# Nanobody variants against a thioredoxin-dependent peroxiredoxin

A tyrosine in a loop between two strands marked the binding site on the target, a thioredoxin-dependent peroxiredoxin from Alphaproteobacteria. All structures were modelled, and whether a replacement strengthened, weakened or maintained binding was decided by computation rather than measurement.

Target sequence: MMNEISLNDRLPSFSLEATILNTCSDKDMLGHWVVLFIYPKDNTTGCTRETKEFNERYSEFKSLGVKVFGLSKDTLASHISFSRKLDLHFSLISDPQTQLIRKLNAWKEKSMYGKKYMGAERSTFLIDKNLIVKNIWRKVKVGGHVDQIFDKCKELIL

Starting nanobody: QVQLVESGGGLVQAGGSLRLSCAASGYTYGEYIMGWFRQAPGKEREGVAAMYMISGSTLYADSVKGRFTISRDKGKNTVYLQMDSLKPEDTATYYCAADDGYGDEKDFEHWGQGTQVTVSS

Structure prediction before any mutation:
Amino acid sequence: MMNEISLNDRLPSFSLEATILNTCSDKDMLGHWVVLFIYPKDNTTGCTRETKEFNERYSEFKSLGVKVFGLSKDTLASHISFSRKLDLHFSLISDPQTQLIRKLNAWKEKSMYGKKYMGAERSTFLIDKNLIVKNIWRKVKVGGHVDQIFDKCKELIL
Amino acid sequence: QVQLVESGGGLVQAGGSLRLSCAASGYTYGEYIMGWFRQAPGKEREGVAAMYMISGSTLYADSVKGRFTISRDKGKNTVYLQMDSLKPEDTATYYCAADDGYGDEKDFEHWGQGTQVTVSS
Repeated sequence: MMNEISLNDRLPSFSLEATILNTCSDKDMLGHWVVLFIYPKDNTTGCTRETKEFNERYSEFKSLGVKVFGLSKDTLASHISFSRKLDLHFSLISDPQTQLIRKLNAWKEKSMYGKKYMGAERSTFLIDKNLIVKNIWRKVKVGGHVDQIFDKCKELIL
Repeated sequence: QVQLVESGGGLVQAGGSLRLSCAASGYTYGEYIMGWFRQAPGKEREGVAAMYMISGSTLYADSVKGRFTISRDKGKNTVYLQMDSLKPEDTATYYCAADDGYGDEKDFEHWGQGTQVTVSS
């Protein structure tokens, strides 16, 4: 049984398609503080709100030297459409085979009115310049979350 | 700032019918689920019926299939629960709830105040 990724673990290696970058890997994150947020599905109300809130504060993250990436199992085509609709300034990583989502322990069994299914659990990782995980938020509720992330970034970086 | 307002609860005789409504405000666009949960005194809250608001897909608990029908006004963030052939066992506080729809039902993000449904024998 693989251990759950924890604070001070290294970000797993990956190479996946993404908006803006075409291909995103852990090498694109090396040398930068990174916020990586995992969300269930493009174009839902909650995922739209979360993504817009990160985008609205993107210049502030950038001024701290923090890169922002979104991650879901949606296709690259879906991410391109979603990114264009929201005019996003950061990349969305496409993980249709849940390669990275599973490595981050965010692929969870869920139940909806008695029906079981697998889906991505809303999560956020704060990762330092050496690809070391410095904070993890699991079972994220969108309200107030982006502000919480930004405050944590200030605490650790400044 | 999502707000949910329920109405339509009340007292009804067994075998009777009630219609609950719930209006959501604060959603802008995108897929989400609206639905109904109920909780009787001393029991855990349970899902009753729900609808995905863009696709129109519906979900029902087995205990209410064939008796309860969820519906909506097209173009509005309002759902209705038509409850027919009511039984005393249906007595509960009924809560409207809304969520992204891709999480777990126990973790719905937004909840109404609840409306009482009492079914007398």

Numbering ran sequentially along each chain, without an antibody scheme. The nanobody's framework and CDR2 met target Y113, while CDR3 followed the adjoining strand and CDR1 covered the helix beginning at target T45. Every replacement was made in the nanobody, on the best design so far, called the template.

## Y to K at position 27 and Y to G at position 102

Y to K at position 27 with Y to G at position 102 was predicted to be binding-neutral. K27 lost the tyrosine's packing on target T45. G102 kept a backbone hydrogen bond to target K110 but gave up contacts with target K41, T44 and Y117. New packing by nanobody Y29 and D100 may have compensated. The template was unchanged.

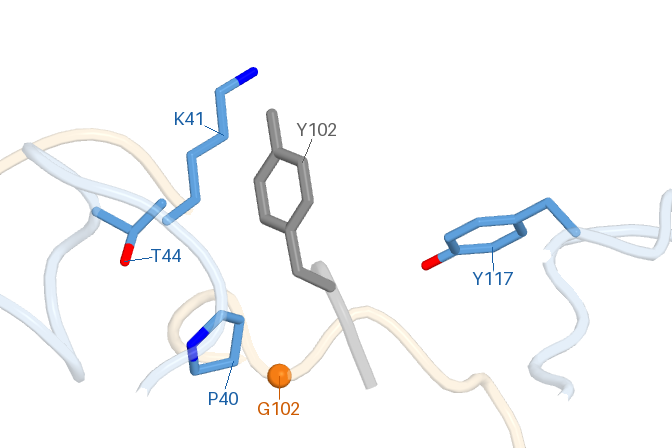
Y to G at position 102 near target P40, K41, T44 and Y117, with the old side chain gray, the new orange and target residues blue. Only one of the repeated predictions is pictured each time, with dashes for its possible hydrogen bonds; a bond that most other predictions lack is treated as absent in the text.

## G to L at position 101

The variant with G to L at position 101 was dropped, with far worse predicted binding. The glycine had only grazed target M112 and Y117. The leucine variant could not be docked reliably, leaving the cause unclear.

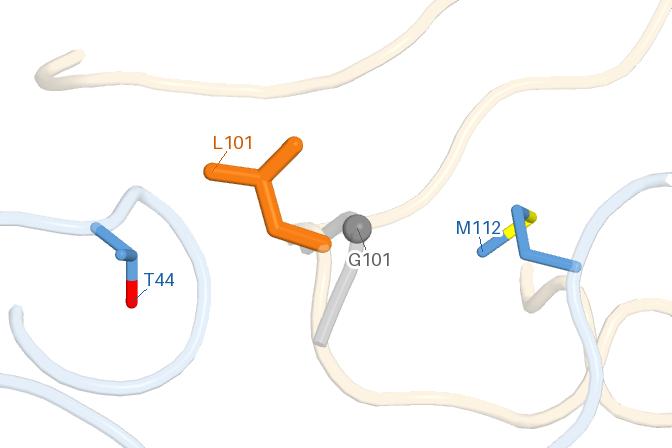
G to L at position 101 near target T44 and M112.

## Y to N at position 102

Versus the template, Y to N at position 102 was predicted to bind better. The asparagine gave up packing on target K41 and T44 and a backbone bond to target Y117, but kept the bond to target K110. It also hydrogen-bonded to target R122, which lost its salt bridge with nanobody D100. A small amide probably suited the arginine's hydrogen-bond donors. This variant became the template.

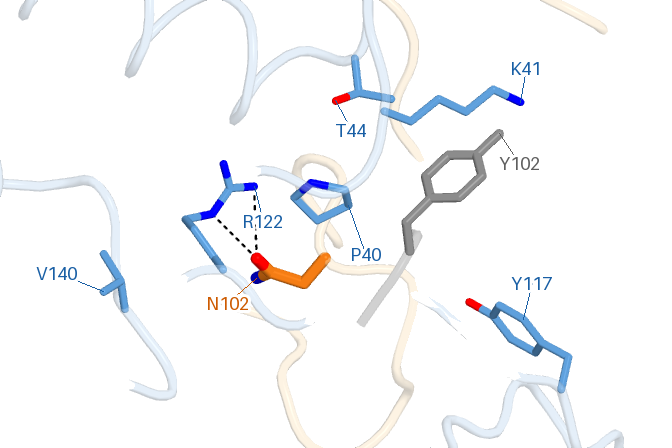
Y to N at position 102 near target P40, K41, T44, Y117 and R122.

## N to Y at position 102 and F to W at position 108

N to Y at position 102 with F to W at position 108 was a predicted loss for binding. The restored tyrosine packed against target P40, K41 and T44 but lacked the bond to target R122. W108 reached target Y113 as well as M112, while nanobody I33 and L59 lost contact with that methionine. The reversion may have been enough to explain the loss, and neither replacement was kept.

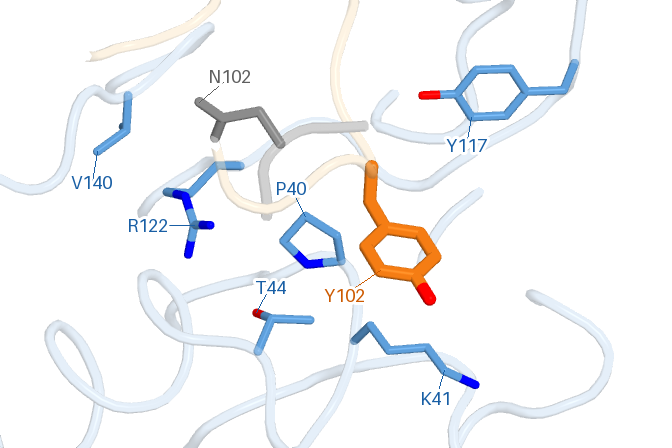
N to Y at position 102 near target P40, K41, T44, Y117 and R122.

## G to Y at position 101

The variant with G to Y at position 101 showed neither gain nor loss in predicted binding and was not adopted. The ring rested on target K41 and T44, where glycine had made little contact. A large residue could therefore fit in this template, so size alone seemed not to explain the earlier leucine result.

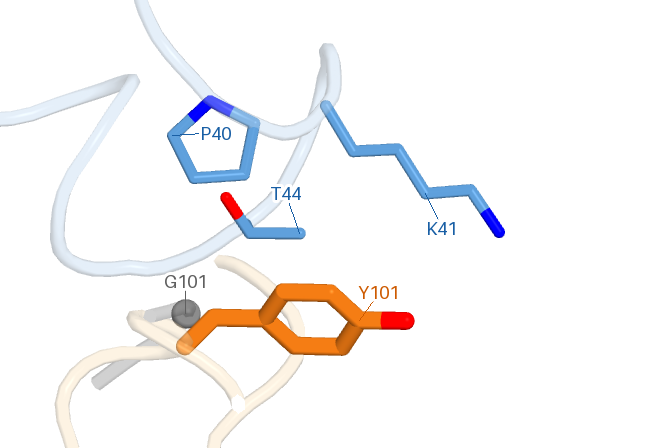
G to Y at position 101 near target P40, K41 and T44.

## L to F at position 59 and E to Y at position 105

Against the template, L to F at position 59 with E to Y at position 105 was predicted to bind far worse. L59 had packed on target M112, and E105 had hydrogen-bonded to target S111 and the backbone of Y113. Either ring might have crowded this segment, but no dependable pose emerged to test that idea. Both were discarded.

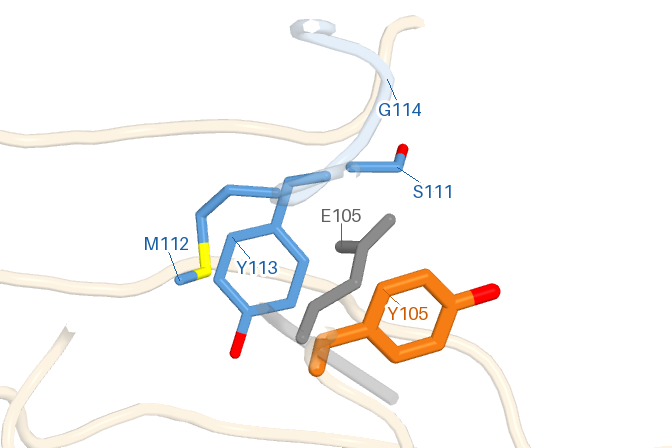
E to Y at position 105 near target S111, M112, Y113 and G114.

## G to S at position 35 and F to Y at position 108

G to S at position 35 with F to Y at position 108 reduced predicted binding and was not retained. S35, like glycine, only brushed target Y113, and Y108 still lay against target M112. However, nanobody F37 lost its packing on target Y113, suggesting that one or both added hydroxyls disturbed this largely nonpolar contact.

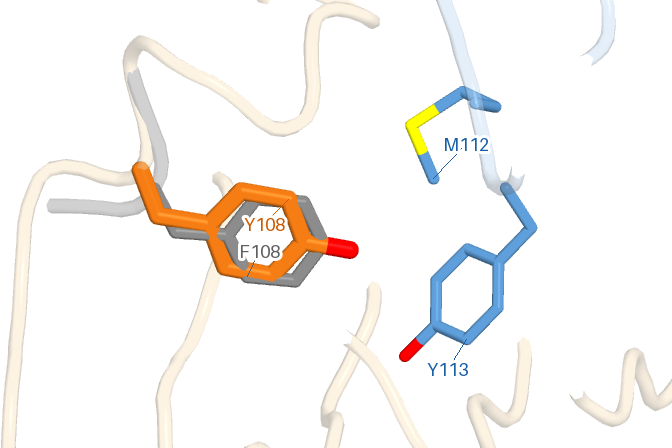
F to Y at position 108 near target M112 and Y113.

## L to W at position 59

The variant with L to W at position 59 was rejected, with much weaker predicted binding. The leucine had contacted target M112, whereas the tryptophan packed on target Y113. The larger ring may have displaced the target's loop from its preferred seat, an inference consistent with the earlier F59 variant.

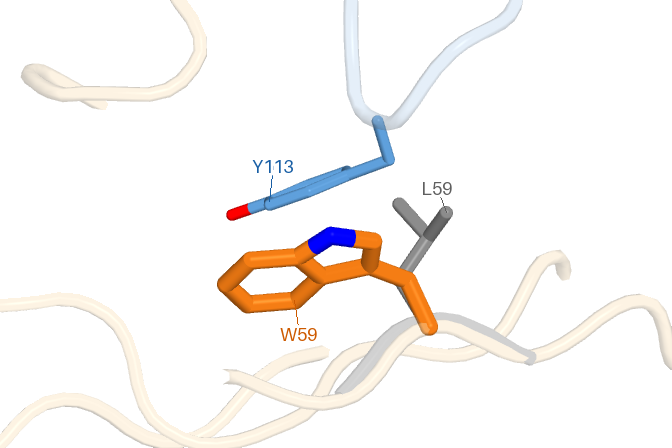
L to W at position 59 near target Y113, with the old binder superposed on the new pose.

## Y to Q at position 29 and E to D at position 105

Relative to the template, Y to Q at position 29 with E to D at position 105 was predicted to bind better. Q29 preserved contacts with target T45 and T48, and its amide added a hydrogen bond to target K52. The shorter D105 retained the bonds to the backbone of target S111 and Y113, although a further bond to S111 was absent in this model. The individual contributions were unresolved, and both replacements entered the template.

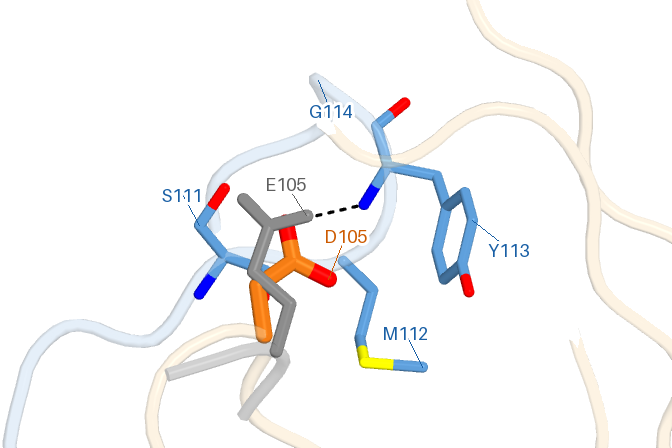
E to D at position 105 near target S111, M112, Y113 and G114.

## Y to F at position 32 and I to L at position 33

Y to F at position 32 with I to L at position 33 was a predicted gain for binding, and both were carried forward. F32 remained marginal to target T45, and L33 packed on target M112 as isoleucine had. Nanobody G30 and E31 each lost a backbone bond to target T45. These contacts did not explain the improvement.

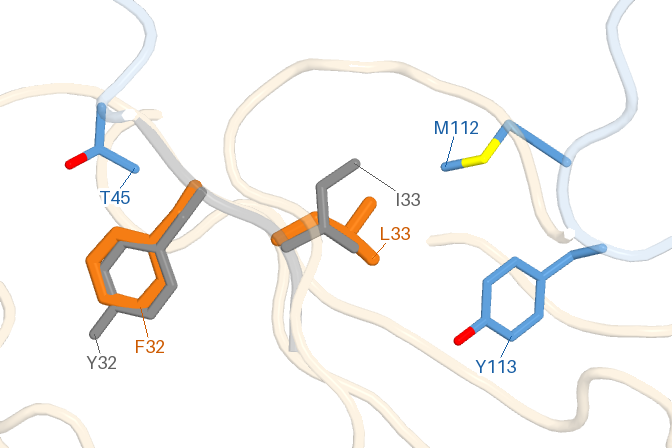
I to L at position 33 and Y to F at position 32 near target T45, M112 and Y113.

## G to A at position 103 and D to P at position 104

The variant with G to A at position 103 and D to P at position 104 was set aside, with far poorer predicted binding. A103 lost the backbone bond to target Y117. P104 lost the aspartate's packing on target K110 and its bond to the backbone of target S111. Both replacements restricted backbone freedom and may have distorted CDR3.

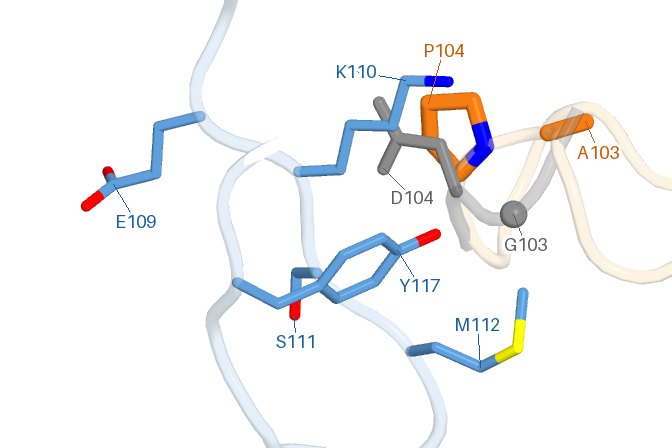
D to P at position 104 and G to A at position 103 near target K110, S111, M112 and Y117.

## N to L at position 102 and D to Q at position 105

Compared with the template, N to L at position 102 with D to Q at position 105 was predicted to bind far worse. L102 packed on target P40, K41 and T44 but could not hydrogen-bond to target R122. Q105 kept the bonds to the target backbone but lost packing and a side-chain bond to target S111, both made by D105 in the current template. Either change could have been responsible, and neither was kept.

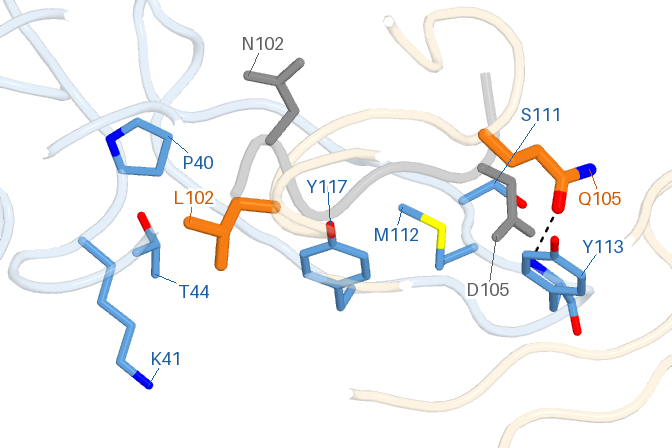
N to L at position 102 and D to Q at position 105 near target P40, K41, T44, S111, M112 and Y113.

## Y to L at position 27 and D to N at position 105

Y to L at position 27 with D to N at position 105 was a large predicted loss for binding and was discarded. L27 lost contact with target T45, and nanobody Q29 lost its bonds to target T45 and K52. N105, like glutamine, lacked the side-chain bond to target S111. Because an earlier variant had tolerated losing Y27, the missing carboxylate was a plausible but unproven cause.

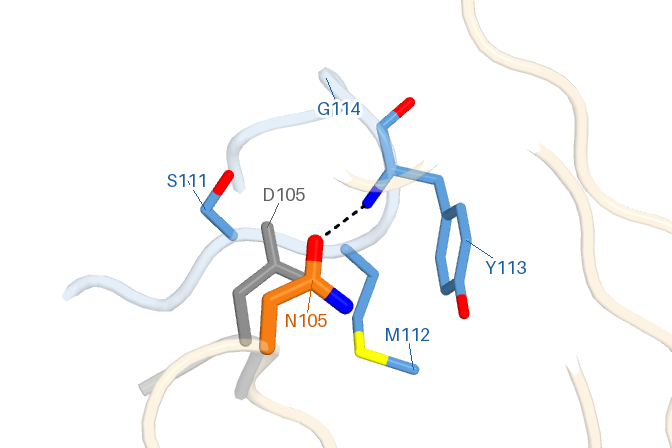
D to N at position 105 near target S111, M112, Y113 and G114.

## G to D at position 35

The variant with G to D at position 35 was dropped, with far weaker predicted binding. Where glycine had left space, the aspartate packed against target Y113 and hydrogen-bonded to it. That tyrosine gained bonds to the backbone of nanobody A49 and A50 but lost its packing with nanobody F37 and F108. Burying a charge and giving up aromatic contacts probably outweighed the new bonds.

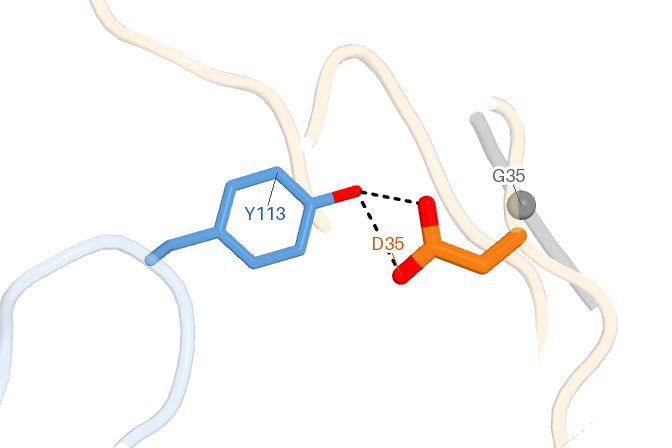
G to D at position 35 near target Y113.

## G to T at position 30 and D to F at position 104

Versus the template, G to T at position 30 with D to F at position 104 was predicted to bind far worse and was not kept. G30 had lightly touched target N43, T44, T45 and T48, while D104 had engaged target K110 and S111. Phenylalanine could not supply the aspartate's hydrogen bond, but without a credible pose the cause remained uncertain.

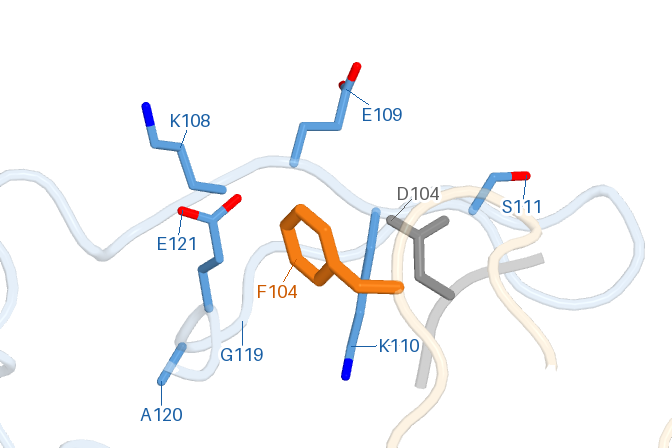
D to F at position 104 near target E109, K110 and S111.

## The final design and what the predictions favored

The best design combined Q29, F32, L33, N102 and D105. It had a confidently modelled interface and was predicted to bind far better than the starting nanobody.

Final nanobody: QVQLVESGGGLVQAGGSLRLSCAASGYTQGEFLMGWFRQAPGKEREGVAAMYMISGSTLYADSVKGRFTISRDKGKNTVYLQMDSLKPEDTATYYCAADDGNGDDKDFEHWGQGTQVTVSS

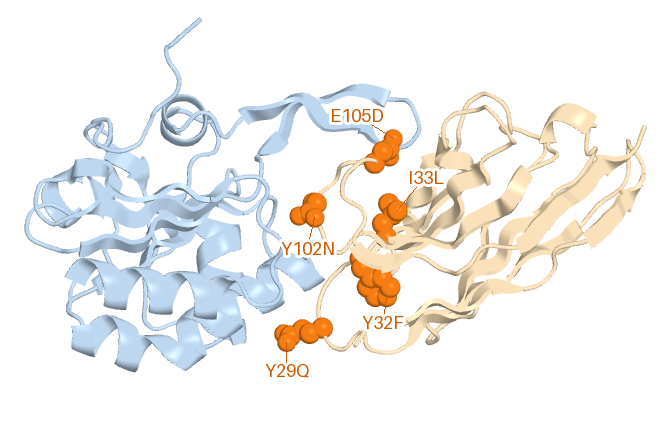
The whole final complex, with the target pale blue, the nanobody pale orange and side chains differing from the start as orange spheres.

Around target M112 and Y113, the predictions favored nonpolar packing from nanobody L33, F37, A50, L59 and F108, with glycine leaving room at position 35. Variants with larger rings at positions 59 or 108, or polar groups at position 35, fared worse.

At the target helix, they favored backbone hydrogen bonds from nanobody Q29, E31 and D100, with the Q29 amide reaching target K52. Along target K110 to Y113 and at Y117 and R122, they favored small CDR3 residues able to hydrogen-bond: an amide at position 102, glycine at 103 and aspartates at 104 and 105. Variants lacking either carboxylate all fared far worse, although each carried a second replacement. Overall, the predictions favored preserving these polar contacts and the fit around target Y113 over adding bulk.